User: A phenylalanine on the target, a MarR family transcriptional regulator from Bacillota, lies against the third helix of a 72-residue minibinder. How do mutations in that binder affect the pairing?

Target: MNSSQAILLSHIYQSIEEHIEINRKYLEKTMALSGPSVTNLLNGLEKSGFITRSSNPDDGRNLRIDLTAKAKQFLSERSDAFSKSEELITQGMSDAEKAMFASLLTRAFENVEKQPPK

Starting binder: MSELERIKKAAEKAIERAEKMPDELPARLIVALAGLPLLVYVENEKDEEAKKLYKKLKNRAINIFFKFPEKQ

Here is the predicted structure of the unmutated complex.
Amino acid sequence: MNSSQAILLSHIYQSIEEHIEINRKYLEKTMALSGPSVTNLLNGLEKSGFITRSSNPDDGRNLRIDLTAKAKQFLSERSDAFSKSEELITQGMSDAEKAMFASLLTRAFENVEKQPPK
Amino acid sequence: MSELERIKKAAEKAIERAEKMPDELPARLIVALAGLPLLVYVENEKDEEAKKLYKKLKNRAINIFFKFPEKQ
């Protein structure tokens, strides 16, 4: 699995969760990719067992893409590892401390944006 | 600007910066920090729009978090 394949897989997952109908034009536009690039990534994901595809016999431009159990496991493991990092950062903080930390973080990020890079 | 919009804008900008960072540890730290204000907001508020925003931001952050391949 390369980074481009992983990004497309997570995008497909999010689109399915939002009940968005997926077609090649949608993927090209939302991923800022050419048609051949989308096709190559989809082929790689299918070959590696992360998705299954079917086409509408009446309109081959509409995709029916399903995530396999392998894909769901892969995405879940990445989400869990990321959540562990969030947990480690706030380890030992009370709810009041977390709220204050979150407020100060937002302000710090805003301050950095007021001072554009040289 | 609403509190949610403030938090969203700040987190998105931080993620954009992290996306361009060449070093693994700073990039991973920044994307983990960028999501925390929105996560705390979602935990304290029953706001479905905020939950949607957090899920989108988290997916983007995860992609940056893992753009550095594991060492063999």

Reply: That residue is the target's F82, part of a helical surface that also includes I89, L105 and F109. Every structure and binding effect here is computed, not measured.

User: Any binding penalty from R6→K, L36→N and I64→L?

Reply: Yes, a predicted penalty. The variant has no reliable placement. Binder L36 normally rests against target E86, I89, T90 and L105, a partly greasy pocket that probably suits asparagine poorly. R6 pairs with target E110, while I64 makes no lasting contact.

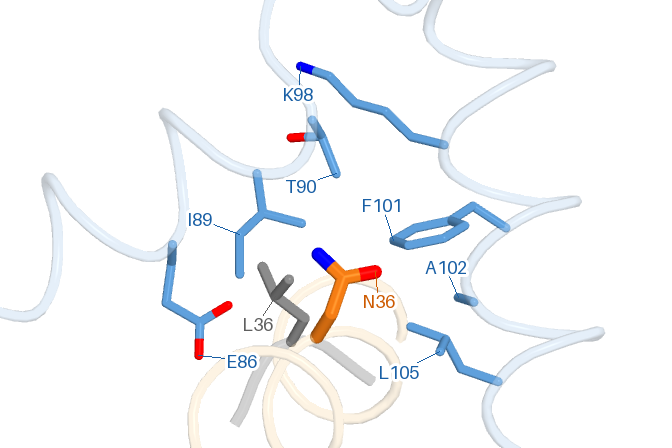
L36→N near target I89, T90 and L105, with the old side chain gray, the new one orange and target residues blue. Dashes in these pictures mark polar contacts in a single prediction; the description keeps to bonds found in a majority of the models.

User: How do R6→L and L36→A affect affinity?

Reply: Predicted affinity decreases sharply, and the docking becomes uncertain. Leucine cannot form R6's salt bridge, and alanine probably leaves L36's pocket underfilled.

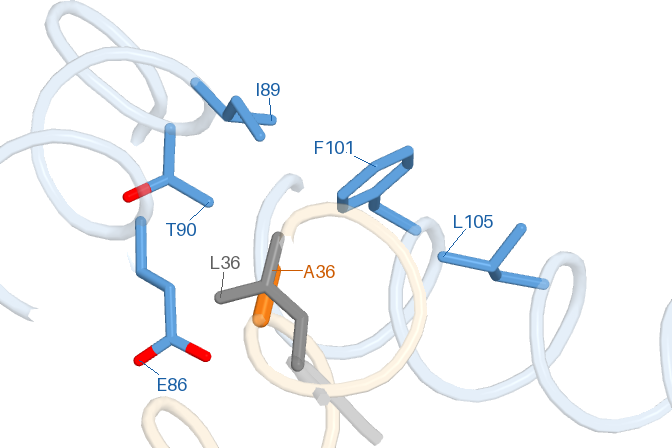
L36→A beside target E86, I89 and L105.

User: Are R6→Q and L33→Q a gain, a loss or neutral?

Reply: A large predicted loss, with no dependable complex. Binder L33 nestles among target I89, F101 and L105, where an amide would likely lack hydrogen-bond partners. Position 6 also loses its charge.

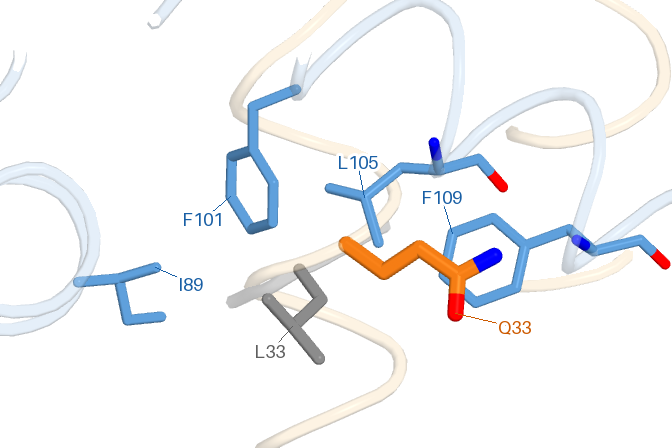
L33→Q, overlaid on the earlier pose, with target I89, F101 and L105.

User: Which way do L29→Q, I30→T and L33→R shift affinity?

Reply: Steeply downward in the prediction, leaving the binding mode unresolved. Binder L29 and I30 only graze target I89 and F109, so burying a charge at 33 is the likelier culprit.

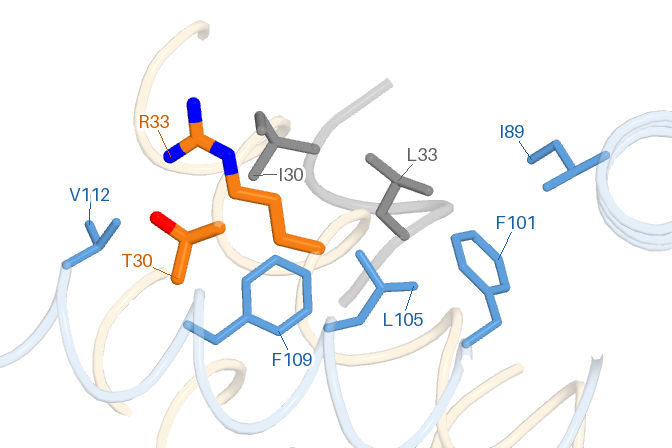
L33→R and I30→T near target I89, L105 and F109.

User: Is there a cost to P37→I, Y54→K and F66→E?

Reply: Yes, a heavy predicted one. In the current lead, P37 fits against target A102 and L105, Y54 hydrogen-bonds to target E86, and F66 leans on target R78. The variant has no clear pose to single out a cause.

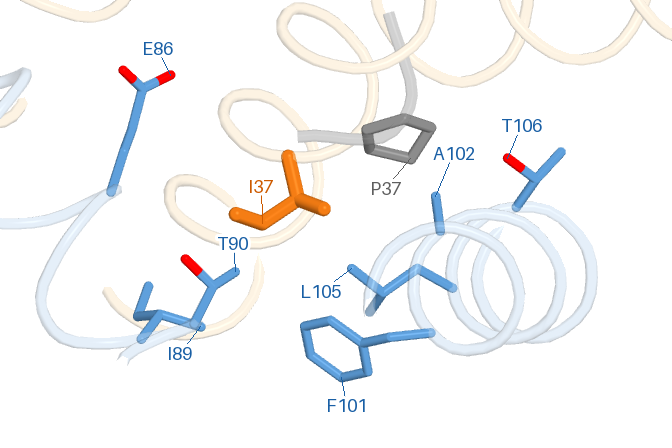
P37→I, superimposed on the earlier pose, near target A102 and L105.

User: Evaluate P37→V with N63→S.

Reply: Expected affinity falls greatly, with no trustworthy arrangement. Binder N63 touches target I7 and hydrogen-bonds to target S10, which serine may be too short to reach. Branched valine may also fit proline's spot poorly.

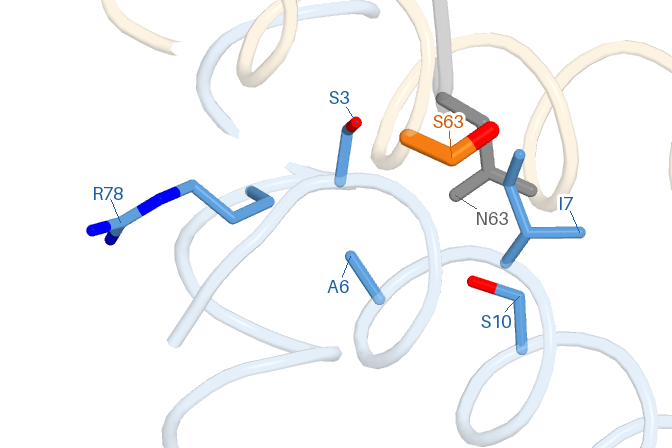
N63→S beside target I7 and S10.

User: How would you label K13→M, L29→I and K58→E?

Reply: A predicted loss, without a settled pose. Binder K58 lies across target F82 and hydrogen-bonds to target S79 and S83; glutamate is shorter and cannot donate those bonds. K13's contact with target E113 and L29's light touch are also at stake.

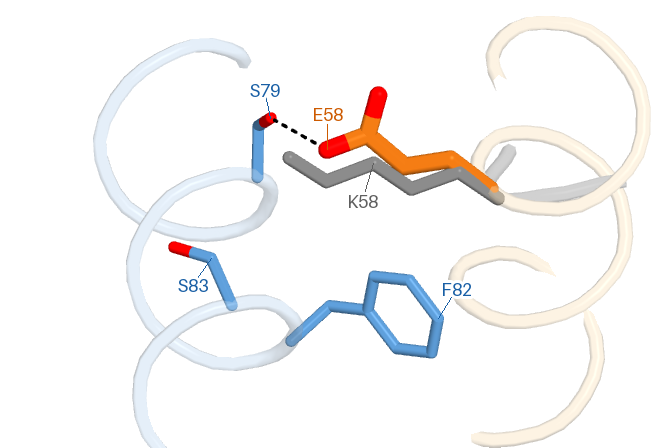
K58→E with target S79, F82 and S83.

User: Predict the direction for R6→E and R17→V.

Reply: Downward; affinity likely drops a long way, and no convincing complex emerges. The arginines form salt bridges with target E110 and E113, respectively. Valine cannot, and glutamate would probably be repelled.

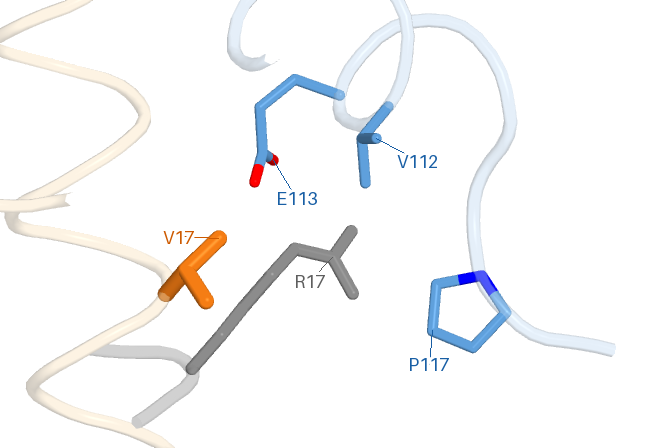
R17→V, placed on the earlier pose, near target V112 and E113.

User: Any penalty from R6→K, L36→N and V40→K?

Reply: Yes, a large predicted penalty, with the placement in doubt. Besides the polar swap at 36, lysine replaces a compact contact with target A102, perhaps bringing positive charge too near target K98.

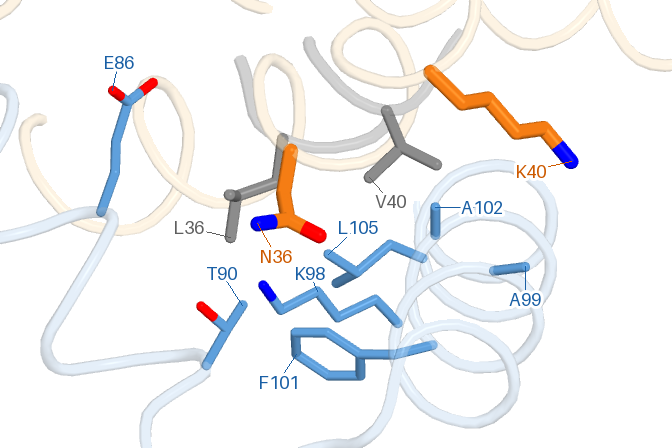
L36→N and V40→K, overlaid on the earlier pose, near target K98, A102 and L105.

User: What do A10→V and A32→L do to affinity?

Reply: Predicted affinity increases, making this the current lead. Binder A32 only brushes target F82, S85, E86 and I89, whereas leucine sits firmly against them, plausibly filling a gap. V10 also settles against target F109, and neighboring contacts rearrange, so the credit cannot be divided.

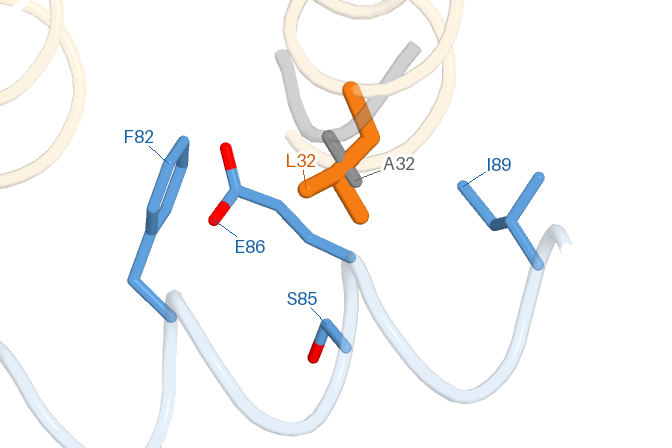
A32→L among target F82, S85, E86 and I89.

User: Gain, loss or neutral for L33→K, L39→H and F66→M?

Reply: A major predicted loss, with no reliable docking. Lysine puts charge into the hydrophobic patch around binder L33. In the current lead, L39 meets target E86, and F66 nestles among target S3, A6, I7, F74 and R78, where methionine may not replace a ring.

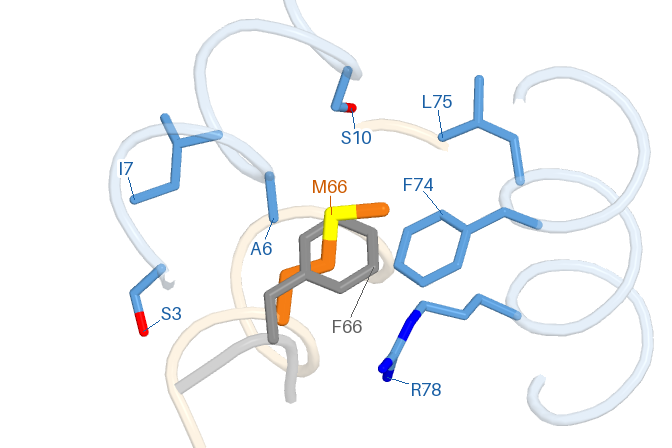
F66→M near target I7, F74 and R78.

User: Where do R6→T, L32→Y and F66→W take affinity?

Reply: Far downward, by prediction, and the pose is uncertain. Threonine gives up the salt bridge, while the bulkier rings may overcrowd the spaces that binder L32 and F66 occupy.

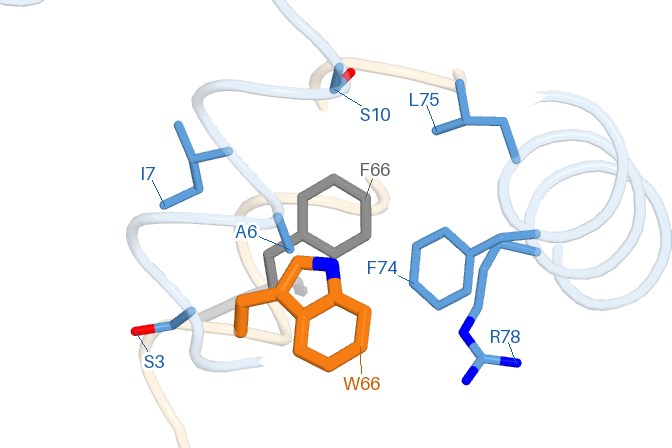
F66→W beside target A6, I7 and R78.

User: Any penalty from V10→A, K13→F and F65→Y?

Reply: None; it's a predicted bonus, and this variant becomes the current lead. Binder F13 extends lysine's contact with target E113 to V112. Y65 stays against target F82 and adds a hydrogen bond to target S85. Restored A10 touches target T106 and F109, suggesting valine is dispensable. The combination improves despite losing R17's salt bridge.

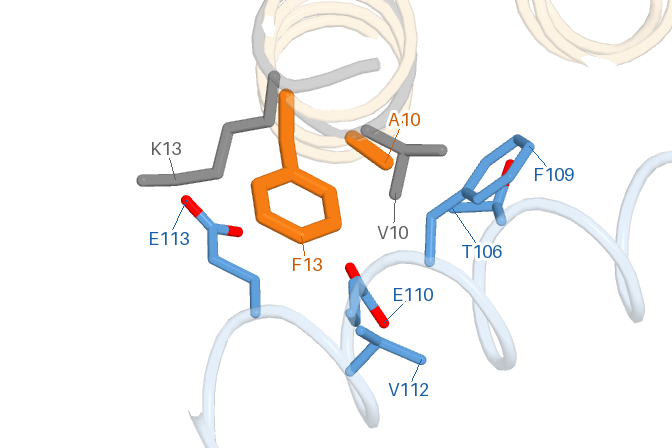
V10→A and K13→F with target T106, F109, V112 and E113.

User: Assess P37→Y, K55→G and N59→T.

Reply: Modelled affinity decreases sharply, with no credible pose. Tyrosine may be too large for proline's place against target A102 and L105. Binder K55 has no stable contact, but glycine could weaken its helix, and N59's hydrogen bond to target Q14 is at risk.

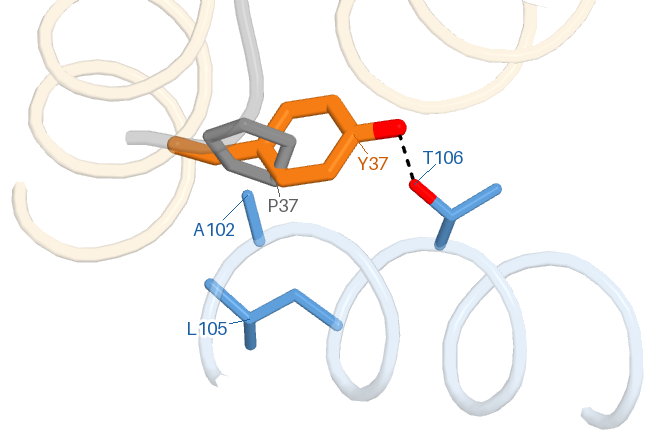
P37→Y near target A102, L105 and T106.

User: Which label fits I7→L, L33→F and N63→M?

Reply: Loss, as predicted. Binder F33 keeps leucine's partners and L7 gains closer contact with target T106, but M63 touches target S10 without asparagine's hydrogen bond. Binder L36 also loses target I89, and P37 loses target L105, perhaps displaced by the larger ring.

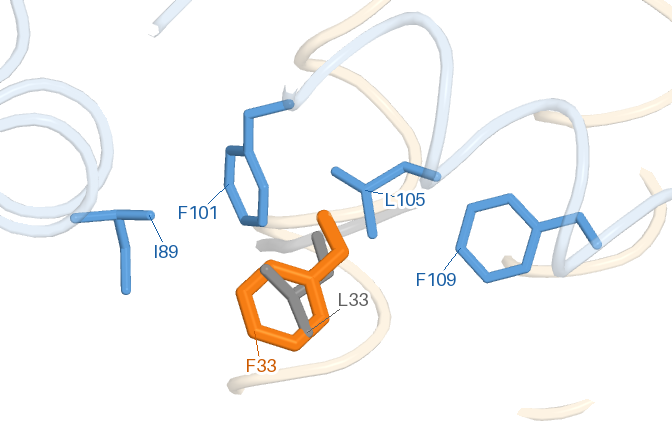
L33→F among target I89, F101 and L105.

User: Up or down with I7→Q, F13→W and I62→Y?

Reply: Down; affinity likely drops steeply, and the complex is poorly defined. Binder I62 fits against target S79 and F82, and F13 against target V112 and E113. Larger rings may crowd either site, whereas binder I7 hardly engages the target.

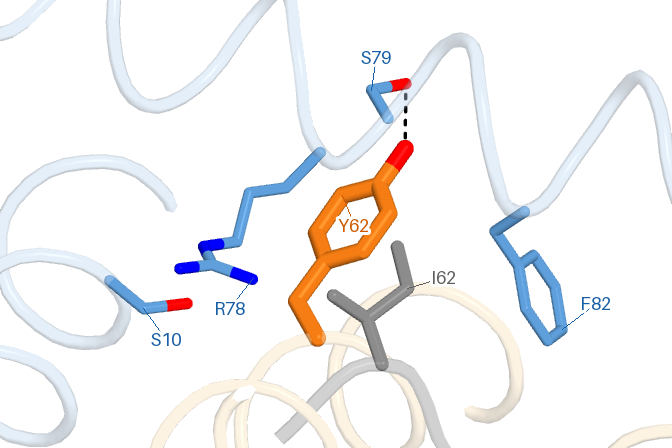
I62→Y beside target R78, S79 and F82.

User: Do R6→Y, L32→A and Y65→I carry a penalty?

Reply: Yes, a severe predicted one, with no firm placement. Alanine presumably reopens the gap beside target F82 and I89, isoleucine cannot hydrogen-bond to target S85, and tyrosine lacks the charge to pair with target E110.

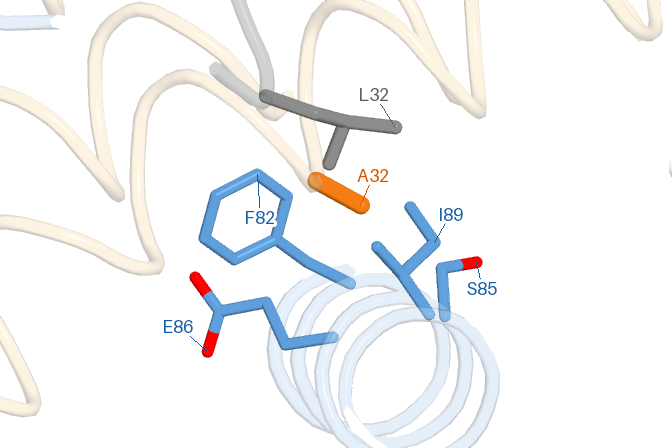
L32→A with target F82, S85, E86 and I89.

User: What is the effect of P37→M and Y54→R?

Reply: Predicted affinity decreases greatly. Binder M37 keeps target A102 and L105 and adds T106 and F109, but L36 loses its hold on target L105. R54 makes no lasting contact, forfeiting tyrosine's hydrogen bond to target E86. Broader contact at one position does not ensure a better interface.

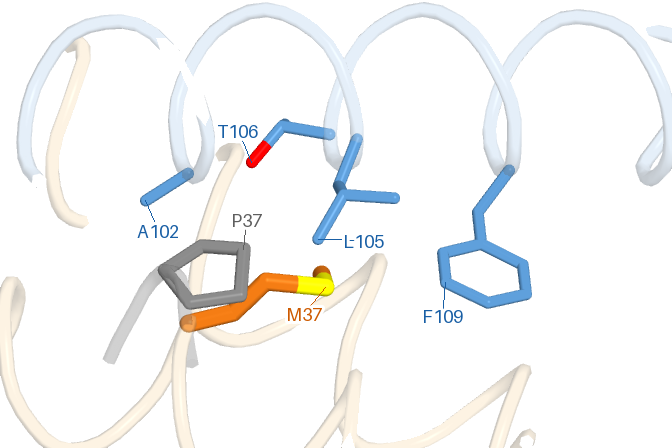
M37, from P37→M, near target A102, L105, T106 and F109.

User: Classify E16→D, N44→Q and N59→I.

Reply: A predicted gain, and all are carried forward. Binder Q44, longer than asparagine, reaches the backbone of target D95 with a new hydrogen bond. I59 trades a hydrogen bond with target Q14 for nonpolar contact, while position 16 stays off the interface. Binder V40 gains target K98, though L33 and L36 lose some contact. No mutation's share is isolated.

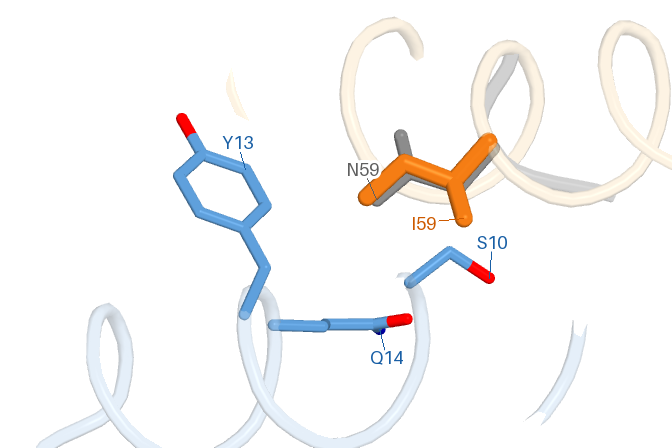
N59→I near target S10, Y13 and Q14.

User: Which design is best overall?

Reply: That one, carrying K13→F, E16→D, A32→L, N44→Q, N59→I and F65→Y. Its interface is confidently modelled, and its predicted binding is far better than the starting binder's.

Final binder: MSELERIKKAAEFAIDRAEKMPDELPARLIVLLAGLPLLVYVEQEKDEEAKKLYKKLKIRAINIYFKFPEKQ

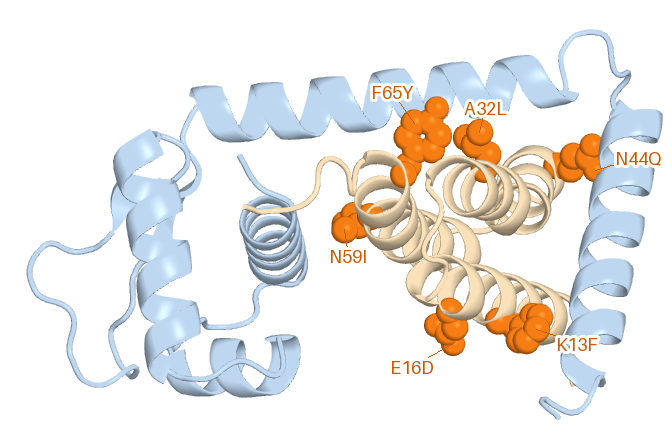
The final complex, with the target pale blue, the binder pale orange and side chains changed from the start as orange spheres.

User: What does this target want from a binder?

Reply: The predictions favor a closely fitted hydrophobic center: binder leucines at 32, 33 and 36 around target I89, with compact P37 and V40 against target A102. Target F82 is covered by binder L32, K58, A61, I62 and Y65, and target F109 by binder F13 and A14. At the flank, binder F66 meets target R78.

Around that center, they favor well-placed polar links from binder to target: R6 to E110, Q44 to the D95 backbone, Y54 to E86, K58 to S79 and S83, N63 to S10, and Y65 to S85.

They disfavor polar or charged residues at binder positions 33 and 36, alanine at 32 or 36, replacing P37, larger rings at snug sites and charge reversals at 6 or 58. Because the mutations come in groups, these preferences remain inferences.